Designing a minibinder for a bacterial immunity protein 63 domain

The target is a bacterial Immunity protein 63 domain-containing protein.

Target sequence: MDFSIVTDTAGASVSELSSDLRDLLVDKINKKYEKYNISIGIAIRCLPDSYRRRSFVRYTKSDNYLIIDFCVSVEEYETKYAVEQQFELGKTFLLWLDKGLMNEAFRKNNPDFDSNSLKEYIITLGKEHSWFSDTIDWSLVE

Starting binder: MKLEDYVVFDPETDEEYSEEDTIFVKIEDFVEKNFGDLSDEEFIELVEEMLENYEDIEYLFEQ

Backbone model:
């Protein structure tokens, strides 16, 4: 597996994860799932308000590449997510990752991949490193 | 083009992107792959220019 987290933001004022925590997650996930020929990316984009685009989930069969693209404006990030930071973003990314892993095209092309195993592992790592709140009801993240 | 090879959807609504919105995503992906180190302003300007002229460059995305 080629798992990556890319932060493509408009400057240093926007930070989702410490570089150490990001590198830890990437290293552990890539090691645990190394036998799978799957690419998964989480992209975090903070773009000017004049650039009107939505967040998306993309799957490309030819590359076997699933991307979770989270896009927010600078204003929305500074007012919404900077106050409730990595816990709310982490929850959002888990929900959106699950939707990507349950996508019919992804599942047909990866029938032997245990999507729940990856999701549970990310939750475990997030809890160990305080990336997720202990008060999150994990039964709502199906 | 094989639609099954390229899926884009809105994770908030679960709605698949229109062909026009999918083209926007393809253009962004192309710019990021081929024009690294752009500022945000440069990135936005190039994406918008390519979108406006998509008919002249659509051959780059036919795979």
């Amino acid at each position: 597996m080629d798992f990556s987290i890319v932060t493509d933001t408009a400057g240093a004022s926007v930070s989702e994860l410490s570089s150490d925590l990001r590198d830890l997650l990437v290293d552990k996930i890539n090691k645990k799932y190394e036998k799978y020929n799957i690419s998964i990316g989480i992209a975090i984009r903070c773009l000017p308000d004049s650039y009107r685009r939505r967040s998306f989930v993309r799957y490309t069969k030819s590359d076997n590449y699933l991307i979770i693209d989270f896009c927010v404006s600078v204003e929305e990030y500074e007012t919404k997510y900077a106050v409730e930071q990595q816990f709310e973003l982490g929850k959002t990314f888990l929900l959106w990752l699950d939707k990507g892993l349950m996508n019919e095209a992804f599942r047909k092309n990866n029938p032997d991949f245990d999507s729940n195993s990856l999701k549970e592992y990310i939750i475990t790592l997030g809890k160990e490193h305080s990336w997720f709140s202990d008060t999150i009801d994990w039964s709502l993240v199906e | 083009m094989k639609l099954e090879d390229y899926v884009v959807f809105d994770p908030e609504t679960d709605e698949e992107y229109s062909e026009e919105d999918t083209i926007f995503v393809k253009i962004e992906d192309f710019v990021e792959k081929n024009f690294g180190d752009l500022s945000d302003e440069e990135f936005i300007e190039l994406v918008e220019e390519m979108l406006e002229n998509y008919e002249d460059i659509e051959y780059l995305f036919e795979q």

All structures and effects described here are computed predictions, and none has been confirmed by experiment.

Step 1. What does P11G+I44W do to the starting binder?

Result: The calculation strongly disfavors it. Binder P11, in a loop, rests against target F56, V57 and W96, while I44, in the second helix, meets target P48 and Y51. The variant cannot be placed reliably. Glycine removes a rigid, nonpolar ring and tryptophan adds considerable bulk, so either could be responsible.

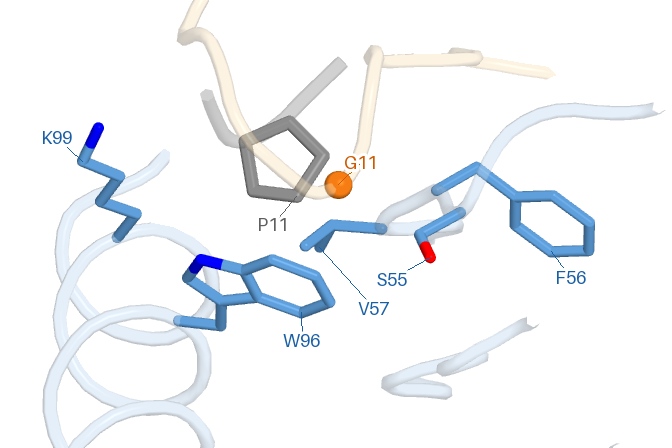
P11G overlaid on the earlier pose near target F56, V57 and W96, with the old side chain gray, the new one orange and target residues blue. In every panel, a dashed line is a polar contact in that particular model; the text follows the consensus of the predictions, so the two can differ.

Step 2. How does E32D+D40S compare with the start?

Result: It is predicted to boost binding and becomes the best design so far. Binder position 32, in the first helix, keeps its salt bridge with target R45. In the second helix, D40 lies against target A10, close to the like charge of target D8, whereas S40 only grazes the surface. Relief of that repulsion may help, though neither change is tested alone.

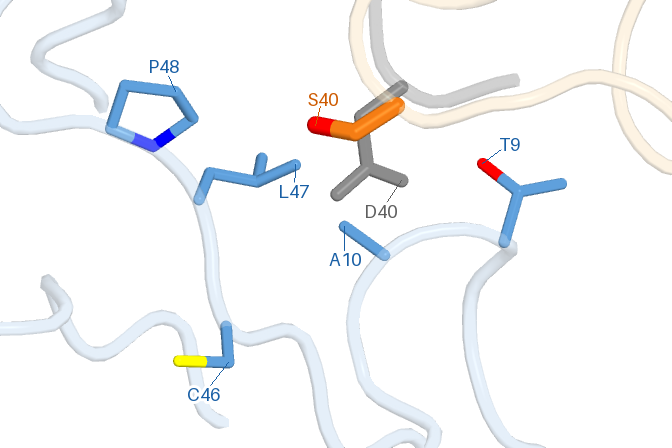
D40S with target A10, L47 and P48.

Step 3. What follows from D5Y+F24A?

Result: The predicted effect is strongly negative, and no dependable complex emerges. Binder loop residue D5 hydrogen-bonds to target K61 and S62, and F24, in the first helix, lies against target Y51 and R53. Tyrosine may fit the polar site poorly, while alanine gives up the aromatic surface.

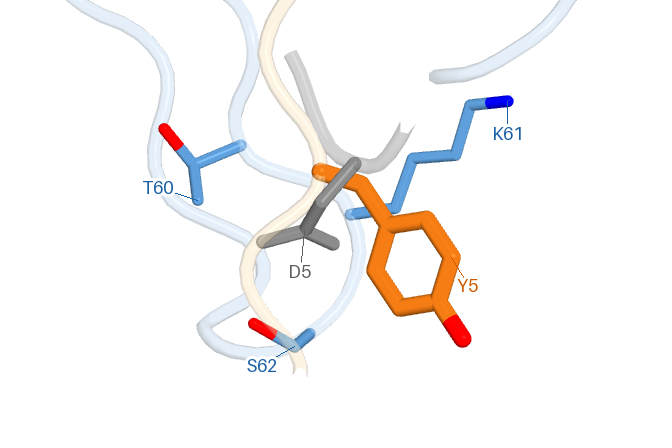
D5Y overlaid on the earlier pose near target T60, K61 and S62.

Step 4. How does Y6W+D10E+I44F fare?

Result: It scores far below the best design so far, with no trustworthy placement. In the binder, strand residue Y6 lies against target R58 and T60, loop residue D10 pairs with target R54, and I44 meets target P48 and Y51. Each replacement is larger, so crowding is plausible, but its source is unresolved.

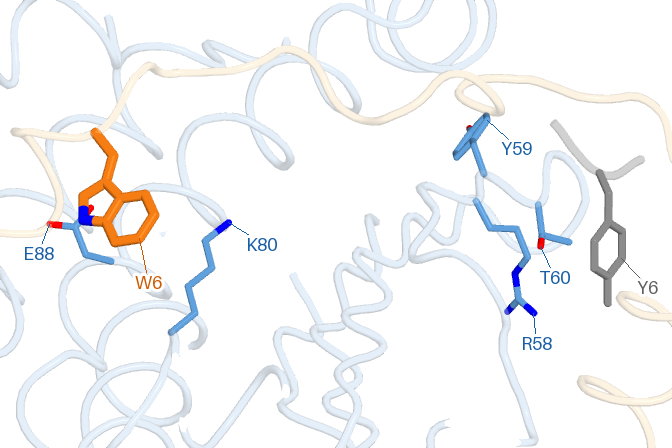
Y6W overlaid on the earlier pose near target R58, Y59 and T60.

Step 5. What happens with D5A+F24Y?

Result: This pair is predicted to be very damaging, leaving the binding mode uncertain. Alanine cannot make side-chain hydrogen bonds at target S62, and tyrosine adds a hydroxyl near target Y51 and R53. As in step 3, binder positions 5 and 24 change together, so their effects cannot be separated.

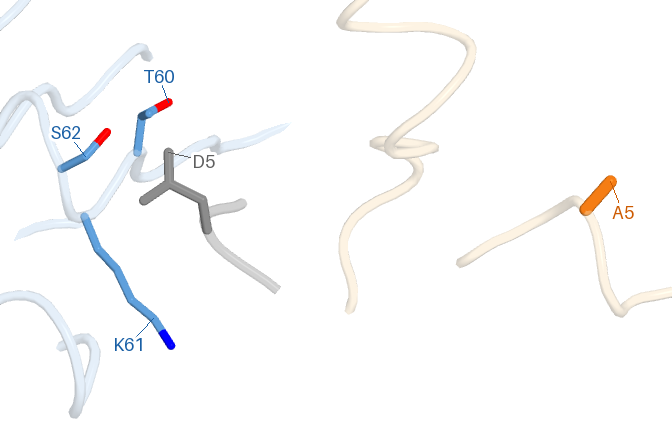
D5A overlaid on the earlier pose near target T60, K61 and S62.

Step 6. What is the effect of V7E+I44W?

Result: The calculation strongly disfavors it and finds no convincing arrangement. Binder V7 pairs its backbone with target Y59, and glutamate suits a strand less well than valine. Still, every variant so far with an aromatic residue at binder position 44 has scored poorly, always alongside other changes.

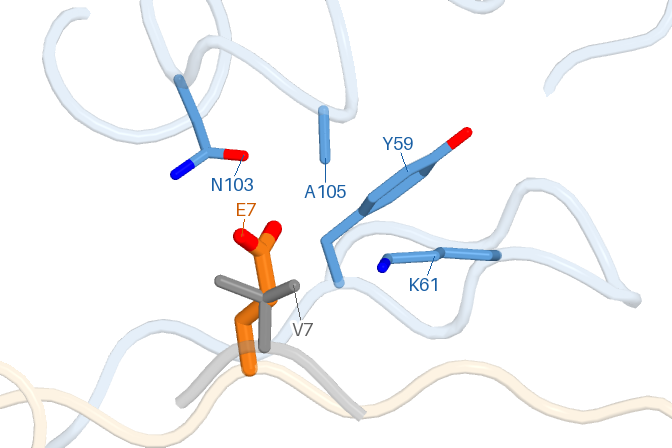
V7E overlaid on the earlier pose near target Y59 and K61.

Step 7. What does M1P+Y17F+F43W bring?

Result: A large boost in binding is predicted, and all three changes carry forward. At the binder's tip, P1 touches target T60, where methionine had no steady contact. Loop residue F17 stays against target R54 and F56. In the second helix, F43 met only target Y51, but W43 also reaches target R45 and L47. Binder S40 gains hydrogen bonds to target A10. The broader tryptophan ring plausibly fills this patch better, though the credit cannot be divided.

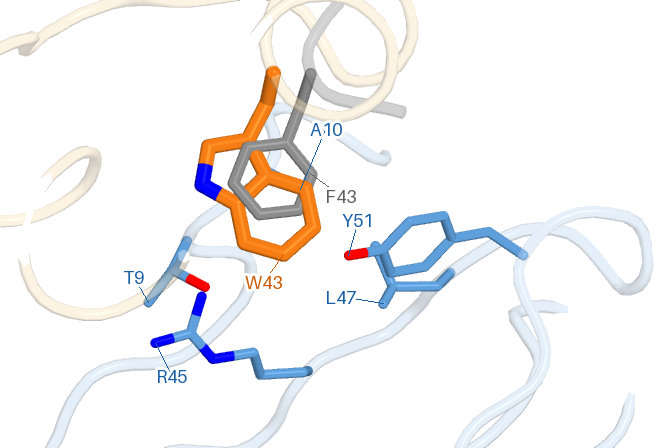
F43W with target R45, L47 and Y51.

Step 8. Where does E4R+V7F+L38T lead?

Result: It scores far below the step 7 design and has no reliable docking position. Binder loop residue E4 has a backbone hydrogen bond to target K61, V7 lies against that lysine, and loop residue L38 brushes target A10 and G11. A positive charge or a bulky ring near the lysine could disturb the strand pairing.

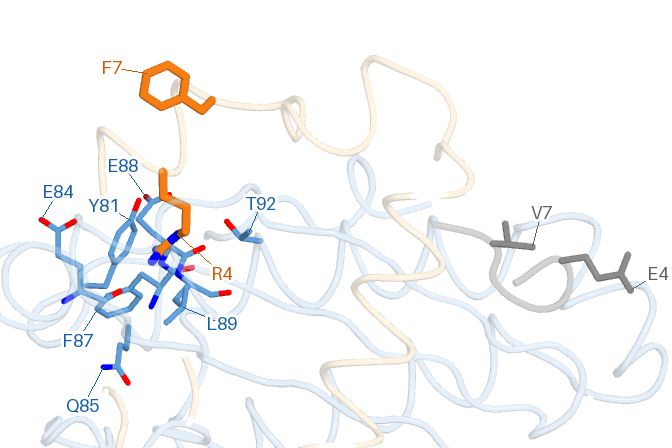
V7F and E4R overlaid on the earlier pose, with target Y81, E84, Q85 and E88.

Step 9. How does the calculation judge Y6R+F9M?

Result: The predicted effect is strongly negative, with the complex poorly defined. Both changes remove rings from the binder's strand: Y6 beside target R58 and T60, and F9 beside target V57 and K99. Arginine may be repelled by target R58, and flexible methionine may fit less snugly than phenylalanine.

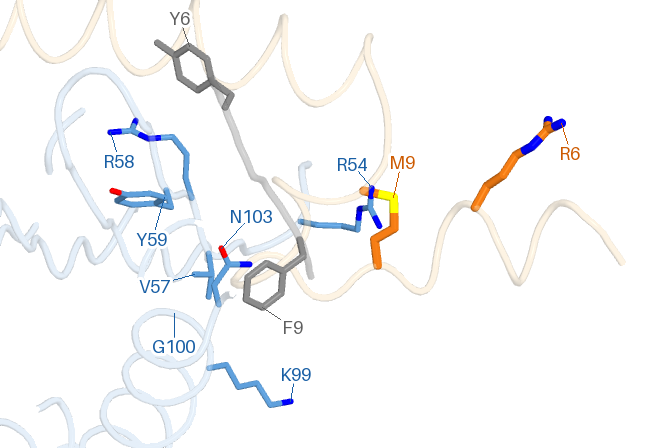
F9M and Y6R overlaid on the earlier pose near target V57, R58 and K99.

Step 10. What comes of D32K+K33R?

Result: Binding is predicted to diminish. In the binder's first helix, position 32 trades its salt bridge with target R45 for one with target D8. R33 keeps the lysine's bridge to target D63 but approaches the like charge of target R58. Either shift could be costly.

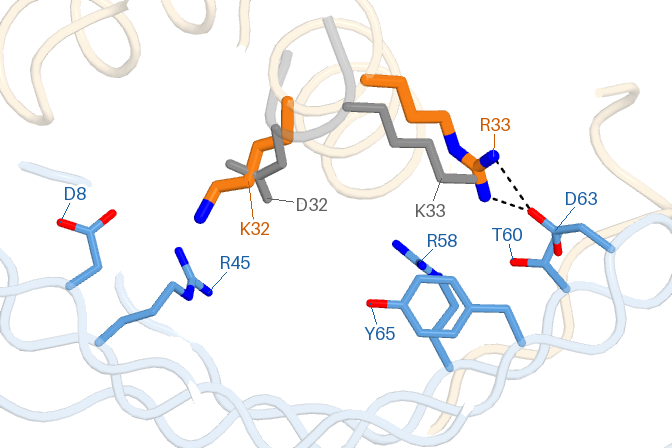
K33R and D32K with target D8, R45, R58 and D63.

Step 11. And what about K33R+E48M?

Result: It is predicted to be tolerated, scoring about level, and is not kept. Binder R33 behaves as in step 10, and M48, in the second helix, touches target Y51 as glutamate did. Unless methionine hides a cost of K33R, the previous loss probably comes from D32K, suggesting that an acid suits the site beside target R45.

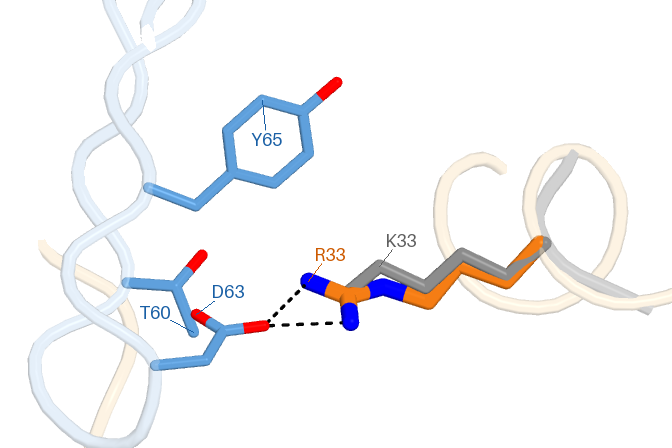
K33R with target T60, D63 and Y65.

Step 12. What does F9Y+F17Y do?

Result: The calculation strongly disfavors it and cannot settle on a complex. Each change adds a hydroxyl to a binder ring. Y17 was present in earlier, well-placed designs, so suspicion falls more on Y9, whose polar tip may not suit the site by target V57 and K99.

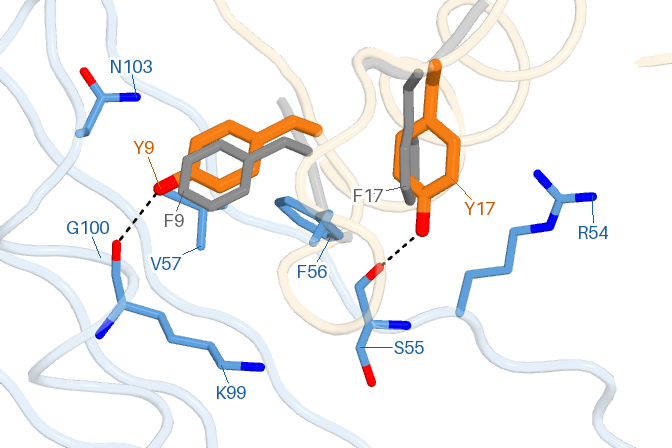
F9Y and F17Y with target R54, F56, V57 and K99.

Step 13. How does F9Q+D21H compare?

Result: It scores far below the best design so far, and its placement is uncertain. Glutamine puts a polar group where binder F9 covers target V57. In the first helix, histidine removes the negative charge that pairs binder D21 with target R54. Both losses could matter.

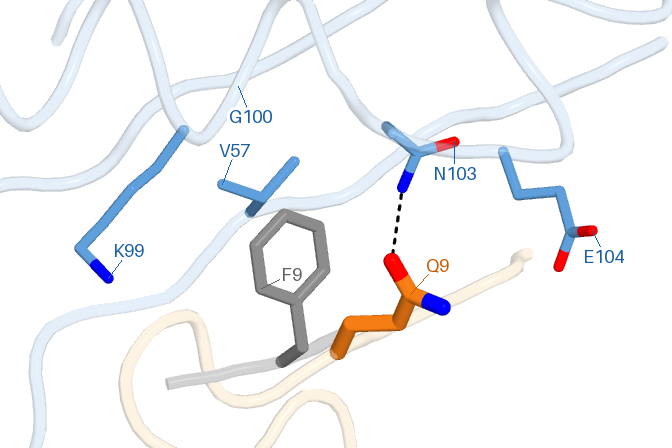
F9Q with target V57, K99 and N103.

Step 14. What follows from V8L+F9R+P11I?

Result: Binding is predicted to diminish greatly. On the binder's strand, L8 still meets target F56 and R58. R9 keeps the backbone pairing with target V57 but loses the ring's contacts with target V57 and K99. I11 covers proline's site and reaches target S55, yet binder E4 and D5 lose their hydrogen bonds to target K61. The strand's anchoring appears weakened, perhaps through the loss of F9.

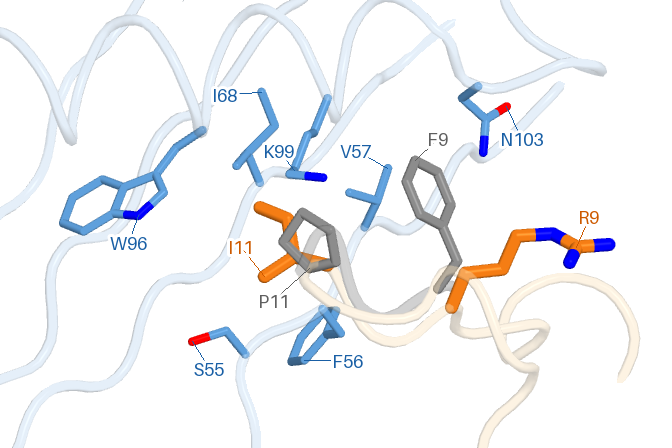
P11I and F9R with target S55, F56, V57, W96 and K99.

Step 15. What happens with Y6F+S40T?

Result: The predicted effect is negative. Binder F6 retains the contacts with target R58 and T60. T40 loses serine's hydrogen bonds to target A10 and only skims the surface, while binder P1 leaves target T60. Threonine's extra methyl may fit poorly, though the missing tyrosine hydroxyl could also count.

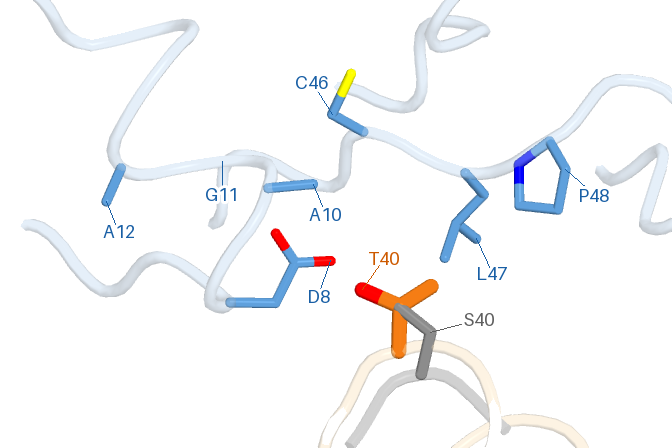
S40T with target A10, C46, L47 and P48.

Step 16. How does I44V+F61I fare?

Result: It is predicted to be advantageous, and both changes are kept. Binder V44 still meets target P48 and Y51, and binder V47 gains contact with that tyrosine, although S40 loses its backbone-to-backbone bond with target A10. Binder position 61, in the second helix, has no steady target contact either way. The smaller valine may let the helix settle better, but the contacts do not clearly explain the gain.

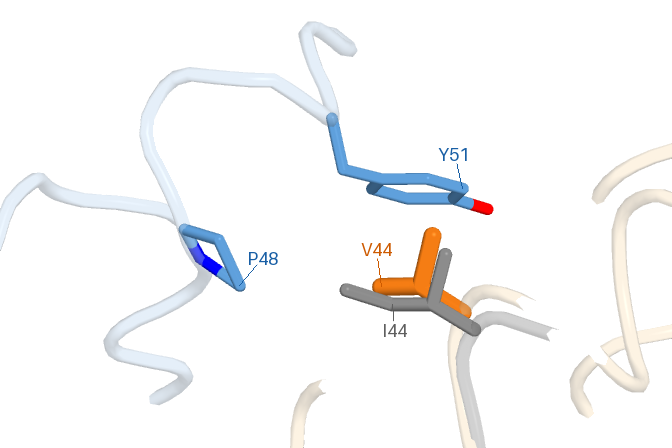
I44V with target P48 and Y51.

Step 17. What is the effect of E4Q+D29T?

Result: It scores far below the step 16 design. In the binder's first helix, T29 offers target R58 a hydrogen bond in place of aspartate's salt bridge. Binder Q4 loses its backbone bond to target K61, and binder D5 lets go of target S62. Removing two acids probably weakens attraction to this basic surface.

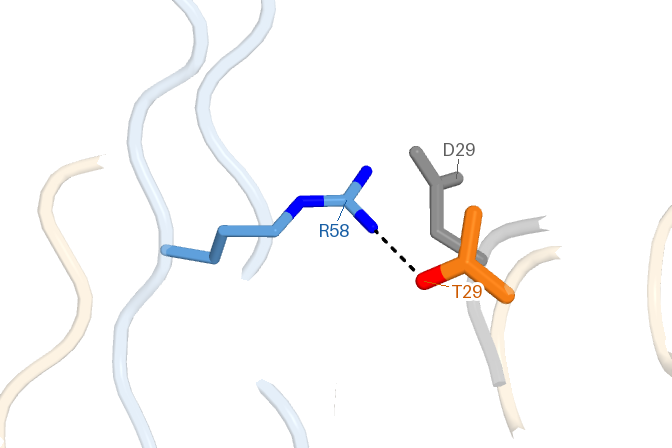
D29T with target R58.

The best design overall comes from step 16. It carries M1P+Y17F+E32D+D40S+F43W+I44V+F61I and scores far above the start, with a confidently modelled interface.

Final binder: PKLEDYVVFDPETDEEFSEEDTIFVKIEDFVDKNFGDLSSEEWVELVEEMLENYEDIEYLIEQ

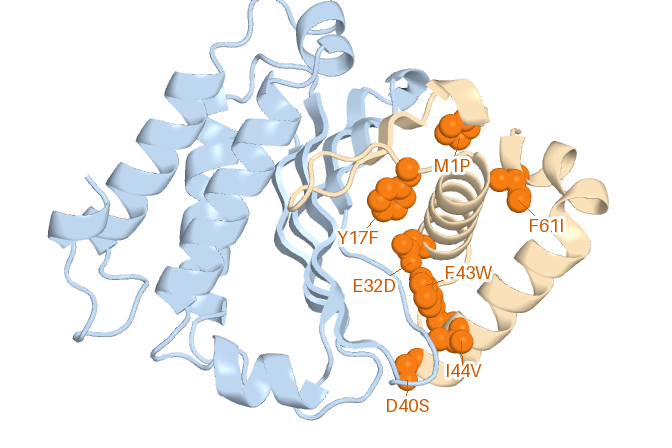
The final complex, with the target pale blue, the binder pale orange and side chains that differ from the start as orange spheres.

The predictions favor a binder whose residues 5, 7 and 9 pair backbones with target K61, Y59 and V57. They favor keeping binder Y6, V7, F9 and P11, with phenylalanine at 9 covering target V57 and K99 and proline at 11 against target F56 and W96. Every variant replacing F9 scores far lower, though each carries other changes.

Around this strand, the favored designs meet target arginines with acids: binder D10 and D21 at R54, E28 at R53, D29 at R58 and D32 at R45. At the target patch formed by L47, P48 and Y51, they use a small, neutral serine at binder position 40, a broad tryptophan at 43 and a compact valine at 44.

Because every step combines changes, the cautions are inferences. The predictions favor avoiding aromatic bulk at binder position 44, polar or charged replacements for F9, simultaneous changes to D5 and F24, and removal or reversal of the acids facing target arginines.